# Reshaping a nanobody loop against a bacterial carrier domain

The target was a bacterial carrier domain-containing protein, or possibly just one domain of it, and the binder was a nanobody.

Target sequence: MVRMEQIKEQLVFFLQNEIFDSSIRIDPDTDLFETGFDSFSLVKLLVFIEKKYNLRIPEEKLTEDTLRDVNRISELIYAFQKD

Starting nanobody: EVQLQASGGGLVQAGGSLRLSCAASGRTFSIATMAWFRQAPGKEREFVTAIRWSDGSTSYTDSVKGRFTISRDNAKNTVYLEMNSLKPEDTAVYYCATKQDALFPFVGLSHFYDYWGQGTQVTVSS

Predicted complex (target, then binder):
């Protein structure tokens, strides 16, 4: 299982390099909904999660609370790894 | 552009029922999803239920399953929310919203919804 801090680092790297322009700095606390994170960004994120962690997150778990920042997304991934 | 008019709110005792309506007008052919959100005093807006326009399939947040039913009338471009067995914790302003893209038709992310109604107050007394 991937550890929480490693998940955070991998998500920051992915978001910074594959989703957002270099002018937008992504930290674990960055509110993604304030950066222009949209439906297409979410598709890319879910593809990354499936490939990296072999996980499919159910749509009902995709909320503003669970997707607000890297910390929340990492908690979600970590929890699904234990199932 | 789409305009949404929500109505049907009111005061009701616990255990009672209400029926909300959300009428859409304007460029309604572009609607992929219509949804209800609610916001209680001092709380963030939360997803309640949605209906996918293409096939009528639905999704509900856990706290309302079995008590609330979303439906639509395509001829009137209107969705309804039938609320039964109402509880004080259902007290909120109820907003209808539409989403134009077909991605994640039941997502509870308010930032992904394009057009919003003004809301209708539902108050459930004990």
């Amino acid at each position: 299982m991937v550890r929480m801090e490693q998940i955070k680092e991998q998500l920051v790297f992915f978001l910074q390099n594959e989703i957002f322009d270099s002018s937008i700095r992504i930290d674990p606390d960055t509110d993604l909904f304030e950066t222009g994170f949209d439906s297409f960004s979410l598709v890319k994120l879910l593809v990354f999660i499936e490939k990296k962690y072999n996980l499919r997150i159910p749509e009902e778990k995709l909320t503003e609370d669970t997707l607000r920042d890297v910390n929340r997304i990492s908690e979600l991934i970590y929890a699904f790894q234990k199932d | 552009e789409v305009q949404l008019q929500a109505s049907g709110g009111g005061l009701v005792q616990a255990g009672g029922s209400l029926r909300l309506s959300c009428a859409a007008s304007g460029r309604t052919f572009s609607i992929a999803t219509m949804a209800w959100f609610r916001q209680a005093p001092g709380k963030e807006r939360e997803f309640v239920t949605a209906i996918r326009w293409s096939d009528g399939s639905t999704s509900y947040t856990d706290s309302v399953k079995g008590r609330f039913t979303i439906s639509r009338d395509n001829a009137k471009n209107t969705v309804y929310l039938e609320m039964n067995s109402l509880k004080p914790e259902d007290t909120a302003v109820y907003y209808c919203a539409t989403k134009q893209d077909a991605l994640f038709p039941f997502v509870g992310l308010s930032h992904f919804y394009d057009y919003w109604g003004q809301g209708t107050q539902v108050t459930v007394s004990s």

The target site combined a largely greasy helical surface, including Phe33, Ser39, Phe40, Leu42, Val43 and Leu46, with the loop residues Phe37, Asp38, Leu62, Thr63 and Glu64. Acidic Glu34 and Glu59 also lay there. The nanobody engaged it mainly through its CDR3 loop.

Numbering is sequential along each chain, not an antibody scheme. Residues from 99 upward belong to the binder's CDR3, and lower numbers to the target unless stated otherwise. Each mutant was built on the parent, the best design up to that point. All structures and binding effects here were computed, not measured in a laboratory.

## 1. L103Y, P105R and F112L

Leu103 rested on Ser39, Phe40 and Val43, Pro105 grazed Glu59, and Phe112 lay against Asp38, Ser39 and Leu42. The mutant came out behind in the prediction.

The binder shifted: Tyr103 moved to Val47, Leu112 met Leu42 and Val43, and Arg105 paired with Glu50 but approached the like-charged Arg56. The new contacts apparently did not repay lost ones, including Asp101's hydrogen bond to Ser39.

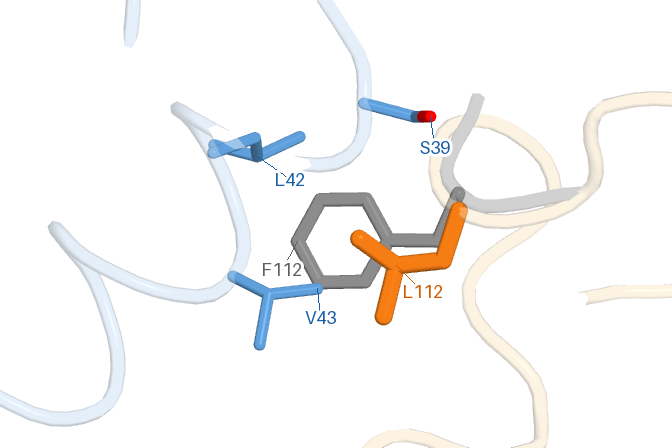
F112L by target Ser39, Leu42 and Val43, with the old binder laid onto the new pose (old side chain gray, new orange, target blue). In every panel, a dashed line is a polar contact in that particular model; a bond that most other predictions lack is treated as absent in the text.

## 2. F106N and L109I

Phe106 hydrogen-bonded to Glu59 through its backbone, while Leu109 touched Phe33, Thr63, Glu64 and Leu67. This pair came out ahead in the prediction and became the parent.

Asn106 bonded to Glu59, and Ile109 kept leucine's partners except Leu67. Val107 now reached Leu62, and Phe112 added Phe33 and Phe37. Better seating of these neighbors may explain the gain, though neither mutation was tested alone.

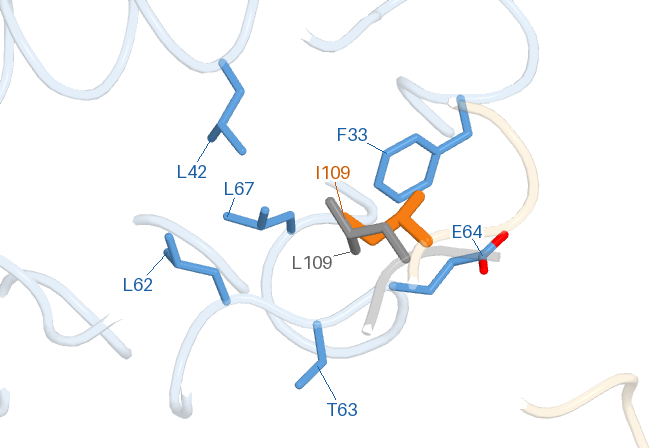
L109I among target Phe33, Thr63, Glu64 and Leu67.

## 3. F104Y and I109L

Phe104 covered Leu42, Val43 and Leu46, and Ile109 sat against Phe33, Thr63 and Glu64. The prediction put the mutant far behind.

Tyr104 kept the same partners, while Leu109 lost Phe33. A hydroxyl may be costly on so greasy a patch, but the contacts alone hardly explain a drop this large.

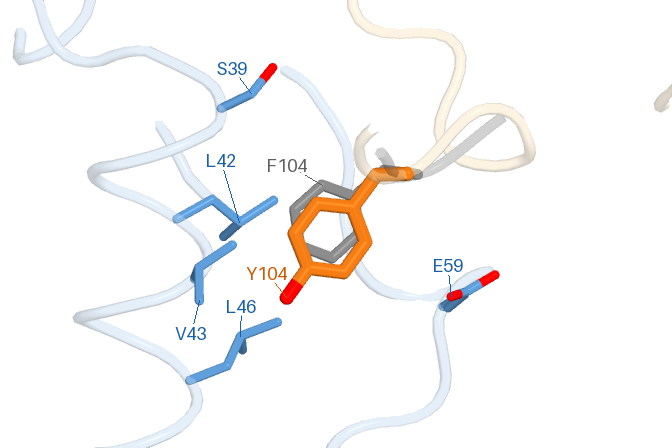
F104Y beside target Leu42, Val43 and Leu46.

## 4. F104L and V107F

Phe104 spanned the Leu42, Val43 and Leu46 patch, and Val107 leaned on Leu62. This mutant finished far behind in the prediction.

Leu104 reached only Val43, and Phe107 merely brushed Glu59. Leu103 lost Ser39 and Val43, and Asn106 its hydrogen bond. Shrinking one side chain while enlarging another probably unseated the loop.

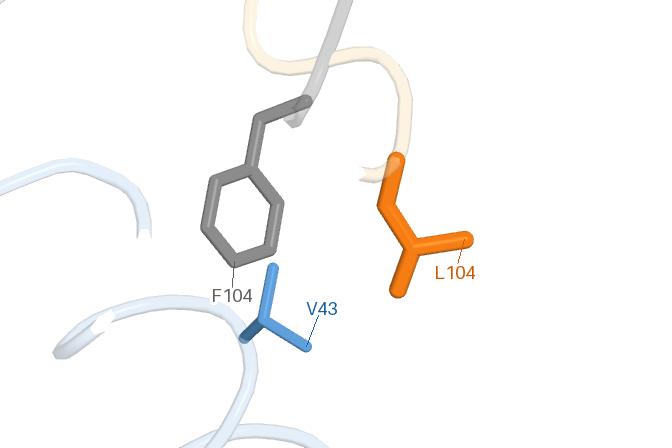
F104L at target Val43, with the old binder laid onto the new pose.

## 5. F104N and N106R

Phe104 supplied a ring to the hydrophobic helix face, and Asn106 a hydrogen bond to Glu59. Their replacements came out far behind in the prediction.

No reliable binding arrangement emerged. Arginine could in principle pair with Glu59, but small, polar asparagine seems a poor cover for leucines and valine.

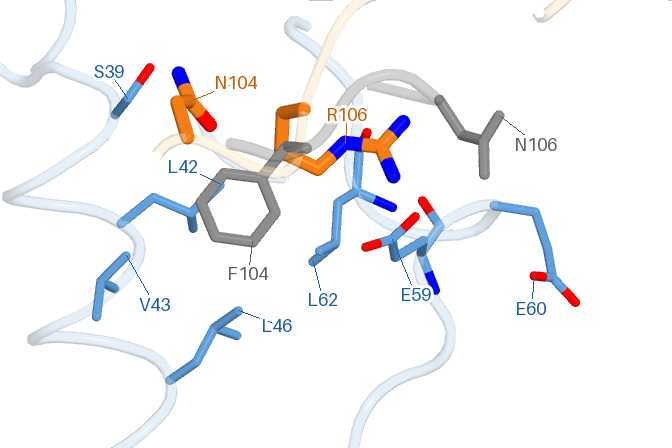
F104N and N106R laid onto the parent's pose, near target Leu42, Val43, Leu46 and Glu59.

## 6. D101Q, F104W and H111M

Asp101 hydrogen-bonded to Ser39, Phe104 lay across Leu42, Val43 and Leu46, and His111 touched Phe33 while bonding to Glu64. In the prediction, the mutant trailed by a wide margin.

Its placement was too uncertain to read contacts from. Tryptophan may have been too bulky, and methionine cannot replace histidine's side-chain hydrogen bonding.

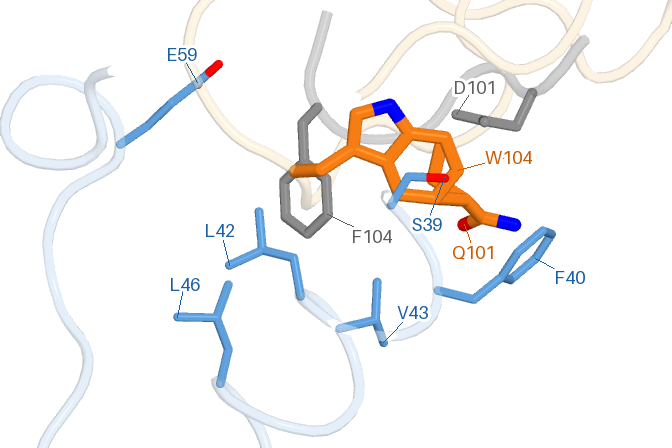
F104W and D101Q near target Ser39, Phe40, Leu42, Val43 and Leu46.

## 7. K99Q, D101F and F112N

Lys99 grazed Ser39, Asp101 bonded to it, and Phe112 nestled among Phe33, Phe37, Asp38, Ser39 and Leu42. The combination fell far behind in the prediction.

The binder found no convincing position. Putting a ring where a hydrogen bond had been, and a polar group where a ring had been, plausibly mismatched both spots.

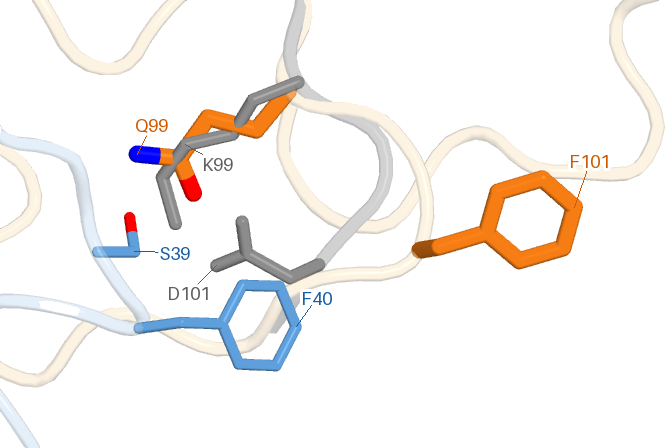
D101F and K99Q laid onto the parent's pose, by target Ser39 and Phe40.

## 8. F104Y, H111R and F112W

Phe104 sat on the Leu42 to Leu46 patch, His111 contacted Phe33 and Glu64, and Phe112 occupied the niche beside Phe37. The predicted result was far behind the parent.

Yet both new rings kept their partners, Trp112 bonded to Phe37's backbone, and Arg111 formed salt bridges with Glu34 and Glu64. Arg111's proximity to Arg68, or the hydroxyl of Tyr104, may have cost more, but the contacts leave the loss largely unexplained.

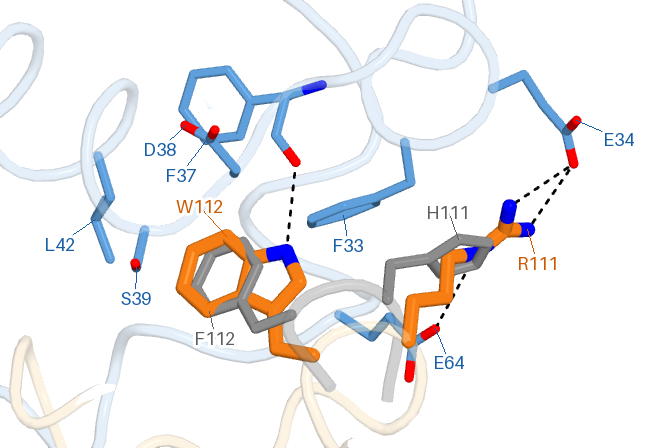
F112W and H111R with target Phe33, Glu34, Phe37 and Glu64.

## 9. V107H and F112V

Val107 touched Leu62, and Phe112 bridged Phe33, Phe37 and Leu42. The prediction left this mutant far behind.

It gave no trustworthy complex. Valine was probably too short to span the phenylalanine's niche, and histidine brought polarity to a hydrophobic contact.

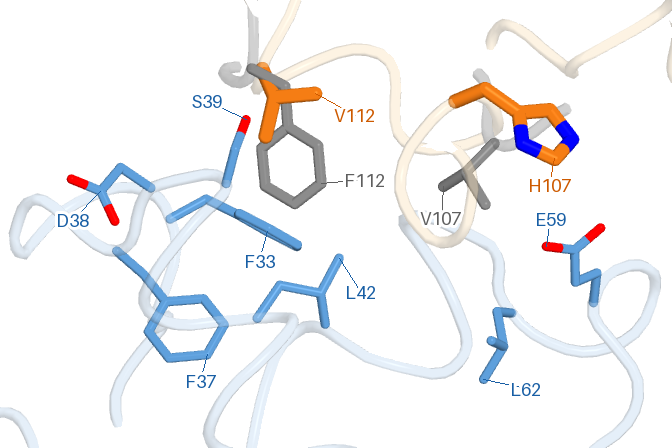
F112V and V107H near target Phe33, Phe37, Leu42 and Leu62.

## 10. D101N and L103Y

Asp101 bonded to Ser39, and Leu103 rested on Ser39, Phe40 and Val43. Changing them put the design far behind in the prediction.

The docking was uncertain. Asparagine can still hydrogen-bond, so the lost charge or tyrosine's bulk may have mattered. Tyr103 had also appeared in the displaced binder of mutant 1.

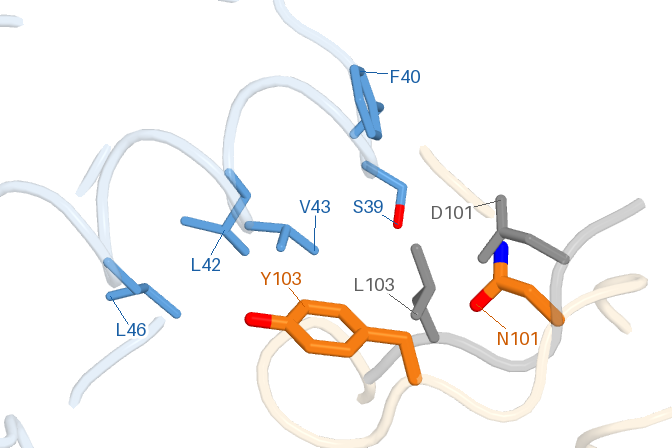
L103Y and D101N by target Ser39, Phe40 and Val43.

## 11. Q100L, N106F and V107I

Gln100 had no consistent target contact, Asn106 bonded to Glu59, and Val107 leaned on Leu62. The mutant came out ahead in the prediction, and all three mutations passed into the new parent.

Neither Leu100 nor the restored Phe106 held a steady contact, and Ile107 only skimmed Leu42 and Leu62. Lys99 gained a hydrogen bond to Ser39. The benefit may have come through loop shape, since direct contacts explain little of it.

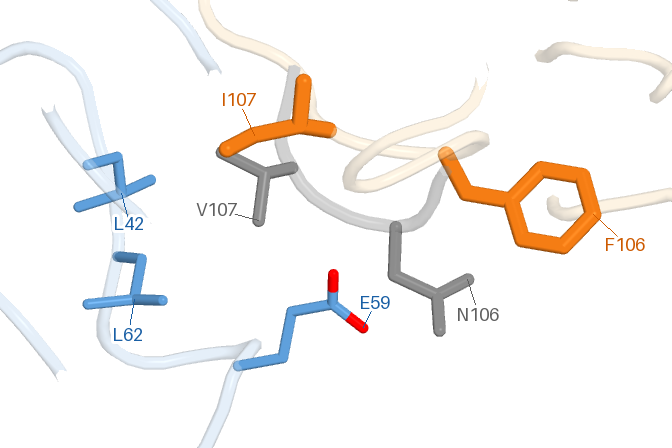
V107I and N106F near target Leu42, Glu59 and Leu62.

## 12. D101E, I109L and F112I

Asp101 bonded to Ser39 and touched Phe40, Ile109 met Phe33, Thr63 and Glu64, and Phe112 filled its niche by Phe37. This trio landed far behind in the prediction.

No dependable pose resulted. Each mutation preserved charge or hydrophobicity, which suggests that length and shape mattered too.

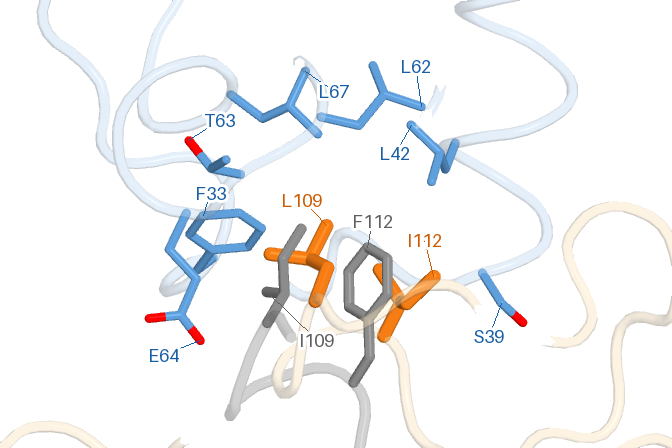
I109L and F112I among target Phe33, Leu42, Thr63 and Glu64.

## 13. G108D and F112H

Gly108 lightly touched Glu64, while Phe112 lay among Phe33, Phe37, Asp38, Ser39 and Leu42. The prediction placed the mutant well behind, by a large margin.

Asp108 met Thr63 and made a backbone hydrogen bond with Glu64. His112 bonded to Ser39 and Phe37's backbone but lost its packing against Phe33 and Phe37. Polar bonds seemingly could not replace that packing, and an acid near Glu64 may have added repulsion.

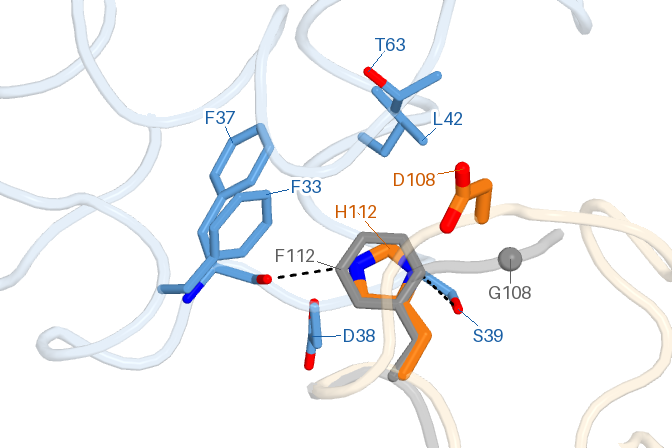
F112H and G108D with target Phe33, Phe37, Ser39 and Thr63.

## 14. G108D and H111L

Gly108 sat at the edge of Glu64, and His111 bonded to that glutamate while touching Phe33. The pair came out far behind in the prediction.

Leu111 kept Phe33 but lost the hydrogen bond, and Asp108 only brushed Thr63 and Glu64. Removing a partner for Glu64 while placing a like charge nearby was a likely cause.

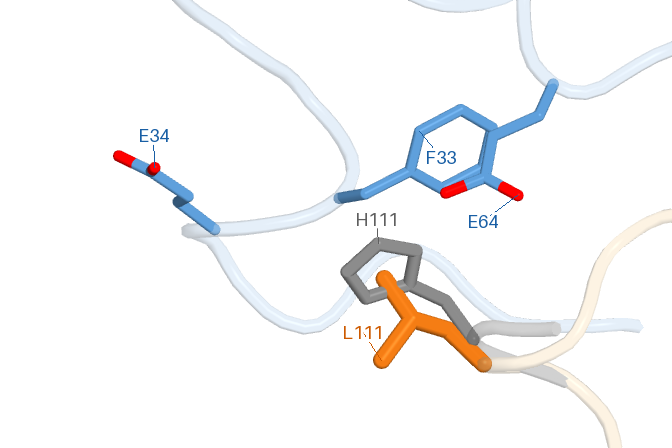
H111L beside target Phe33, Glu34 and Glu64.

## 15. L103E, F104I and F112W

Leu103 and Phe104 together covered the helix from Ser39 to Leu46, with Phe112 alongside at Phe33 and Phe37. In the prediction, this mutant dropped far behind.

The binder moved. Trp112 bonded to Phe37's backbone, but Glu103 had no steady partner, Ile104 touched only Ser39, and Lys99 and Asp101 lost their bonds to that serine. Uncovering the hydrophobic helix face probably outweighed a new salt bridge between the binder's framework Glu44 and target Arg72.

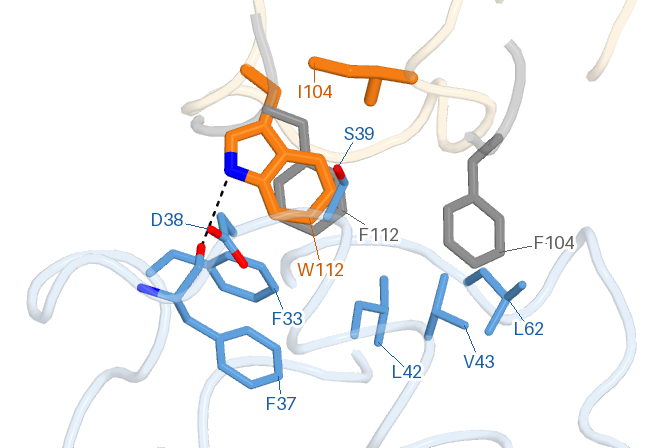
F112W and F104I near target Phe33, Phe37, Ser39 and Leu42.

## 16. I107V and F112L

Ile107 skimmed Leu42 and Leu62, and Phe112 reached from Phe33 to Leu42. The parent stayed far ahead in the prediction.

The mutant could not be placed with confidence. Because valine had served at 107 in earlier parents, losing the ring at 112 was the likelier cause.

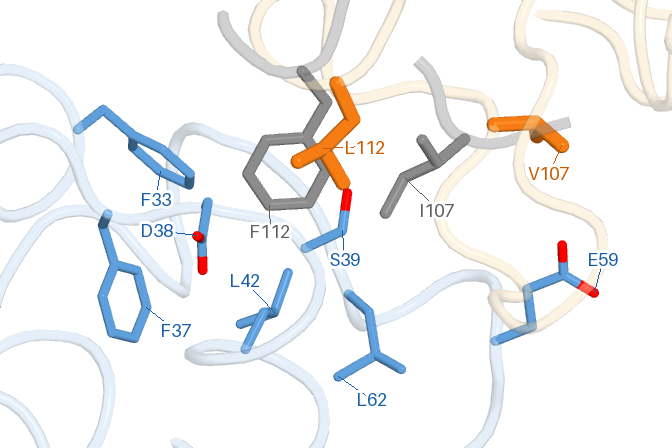
F112L and I107V by target Phe33, Phe37, Leu42 and Leu62.

## 17. G108S and S110I

Gly108 grazed Glu64, and Ser110 bonded to it through both backbone and side chain. The mutant came out about level in the prediction, so the parent was kept.

Ile110 retained the backbone bond and packed against Glu64, Ser108 made only light contacts, and Ile107 settled onto Leu62. Packing may have compensated for the lost hydroxyl at 110.

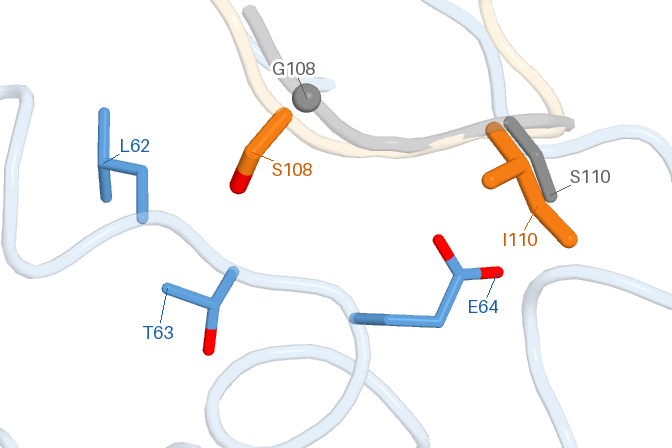
S110I and G108S near target Leu62, Thr63 and Glu64.

## 18. L103F and F104V

Leu103 touched Ser39, Phe40 and Val43, and Phe104 touched Ser39, Leu42, Val43 and Leu46. The mutant ended far behind in the prediction.

Its position on the target was unresolved. Moving the ring one residue earlier kept the pair hydrophobic but presumably spoiled its fit to the helix.

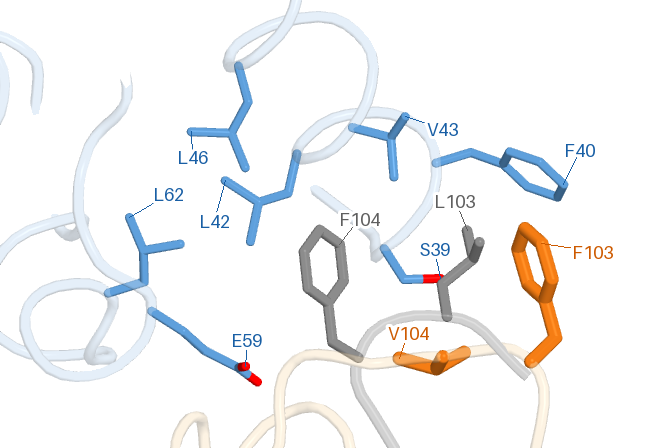
F104V and L103F near target Phe40, Leu42, Val43 and Leu46.

## The best design

Mutant 11 was the best overall. It differed from the start by Q100L, V107I and L109I, with position 106 back at phenylalanine. It came out far ahead of the start in the prediction, with moderate confidence in the modelled interface.

Final nanobody: EVQLQASGGGLVQAGGSLRLSCAASGRTFSIATMAWFRQAPGKEREFVTAIRWSDGSTSYTDSVKGRFTISRDNAKNTVYLEMNSLKPEDTAVYYCATKLDALFPFIGISHFYDYWGQGTQVTVSS

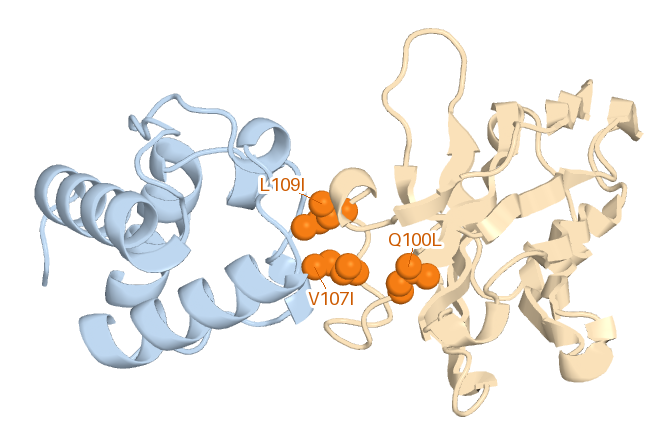
The final complex, with the target pale blue, the binder pale orange and side chains that differ from the start as orange spheres.

## What this target wants

The predictions favored phenylalanine at binder positions 104, over target Leu42, Val43 and Leu46, and 112, between Phe33, Phe37 and Leu42. Every mutant that replaced either fell behind, although mutations always came in groups, so individual effects remain inferences.

Around those rings, the preferred side chains were aliphatic: Leu103 on Phe40 and Val43, Ile109 on Phe33 and Thr63, and valine or isoleucine at 107 near Leu62. Lys99 and Asp101 supplied hydrogen bonds to Ser39, while His111 and the backbone of 110 held Glu64. Position 106 accepted asparagine or phenylalanine, and serine at 108 with isoleucine at 110 was tolerated.

The predictions argued against resizing or adding polarity to either phenylalanine, putting a ring at 103 or 107, and placing an acid at 103 or 108. Extra salt bridges and hydrogen bonds did not rescue mutants that altered the central hydrophobic residues.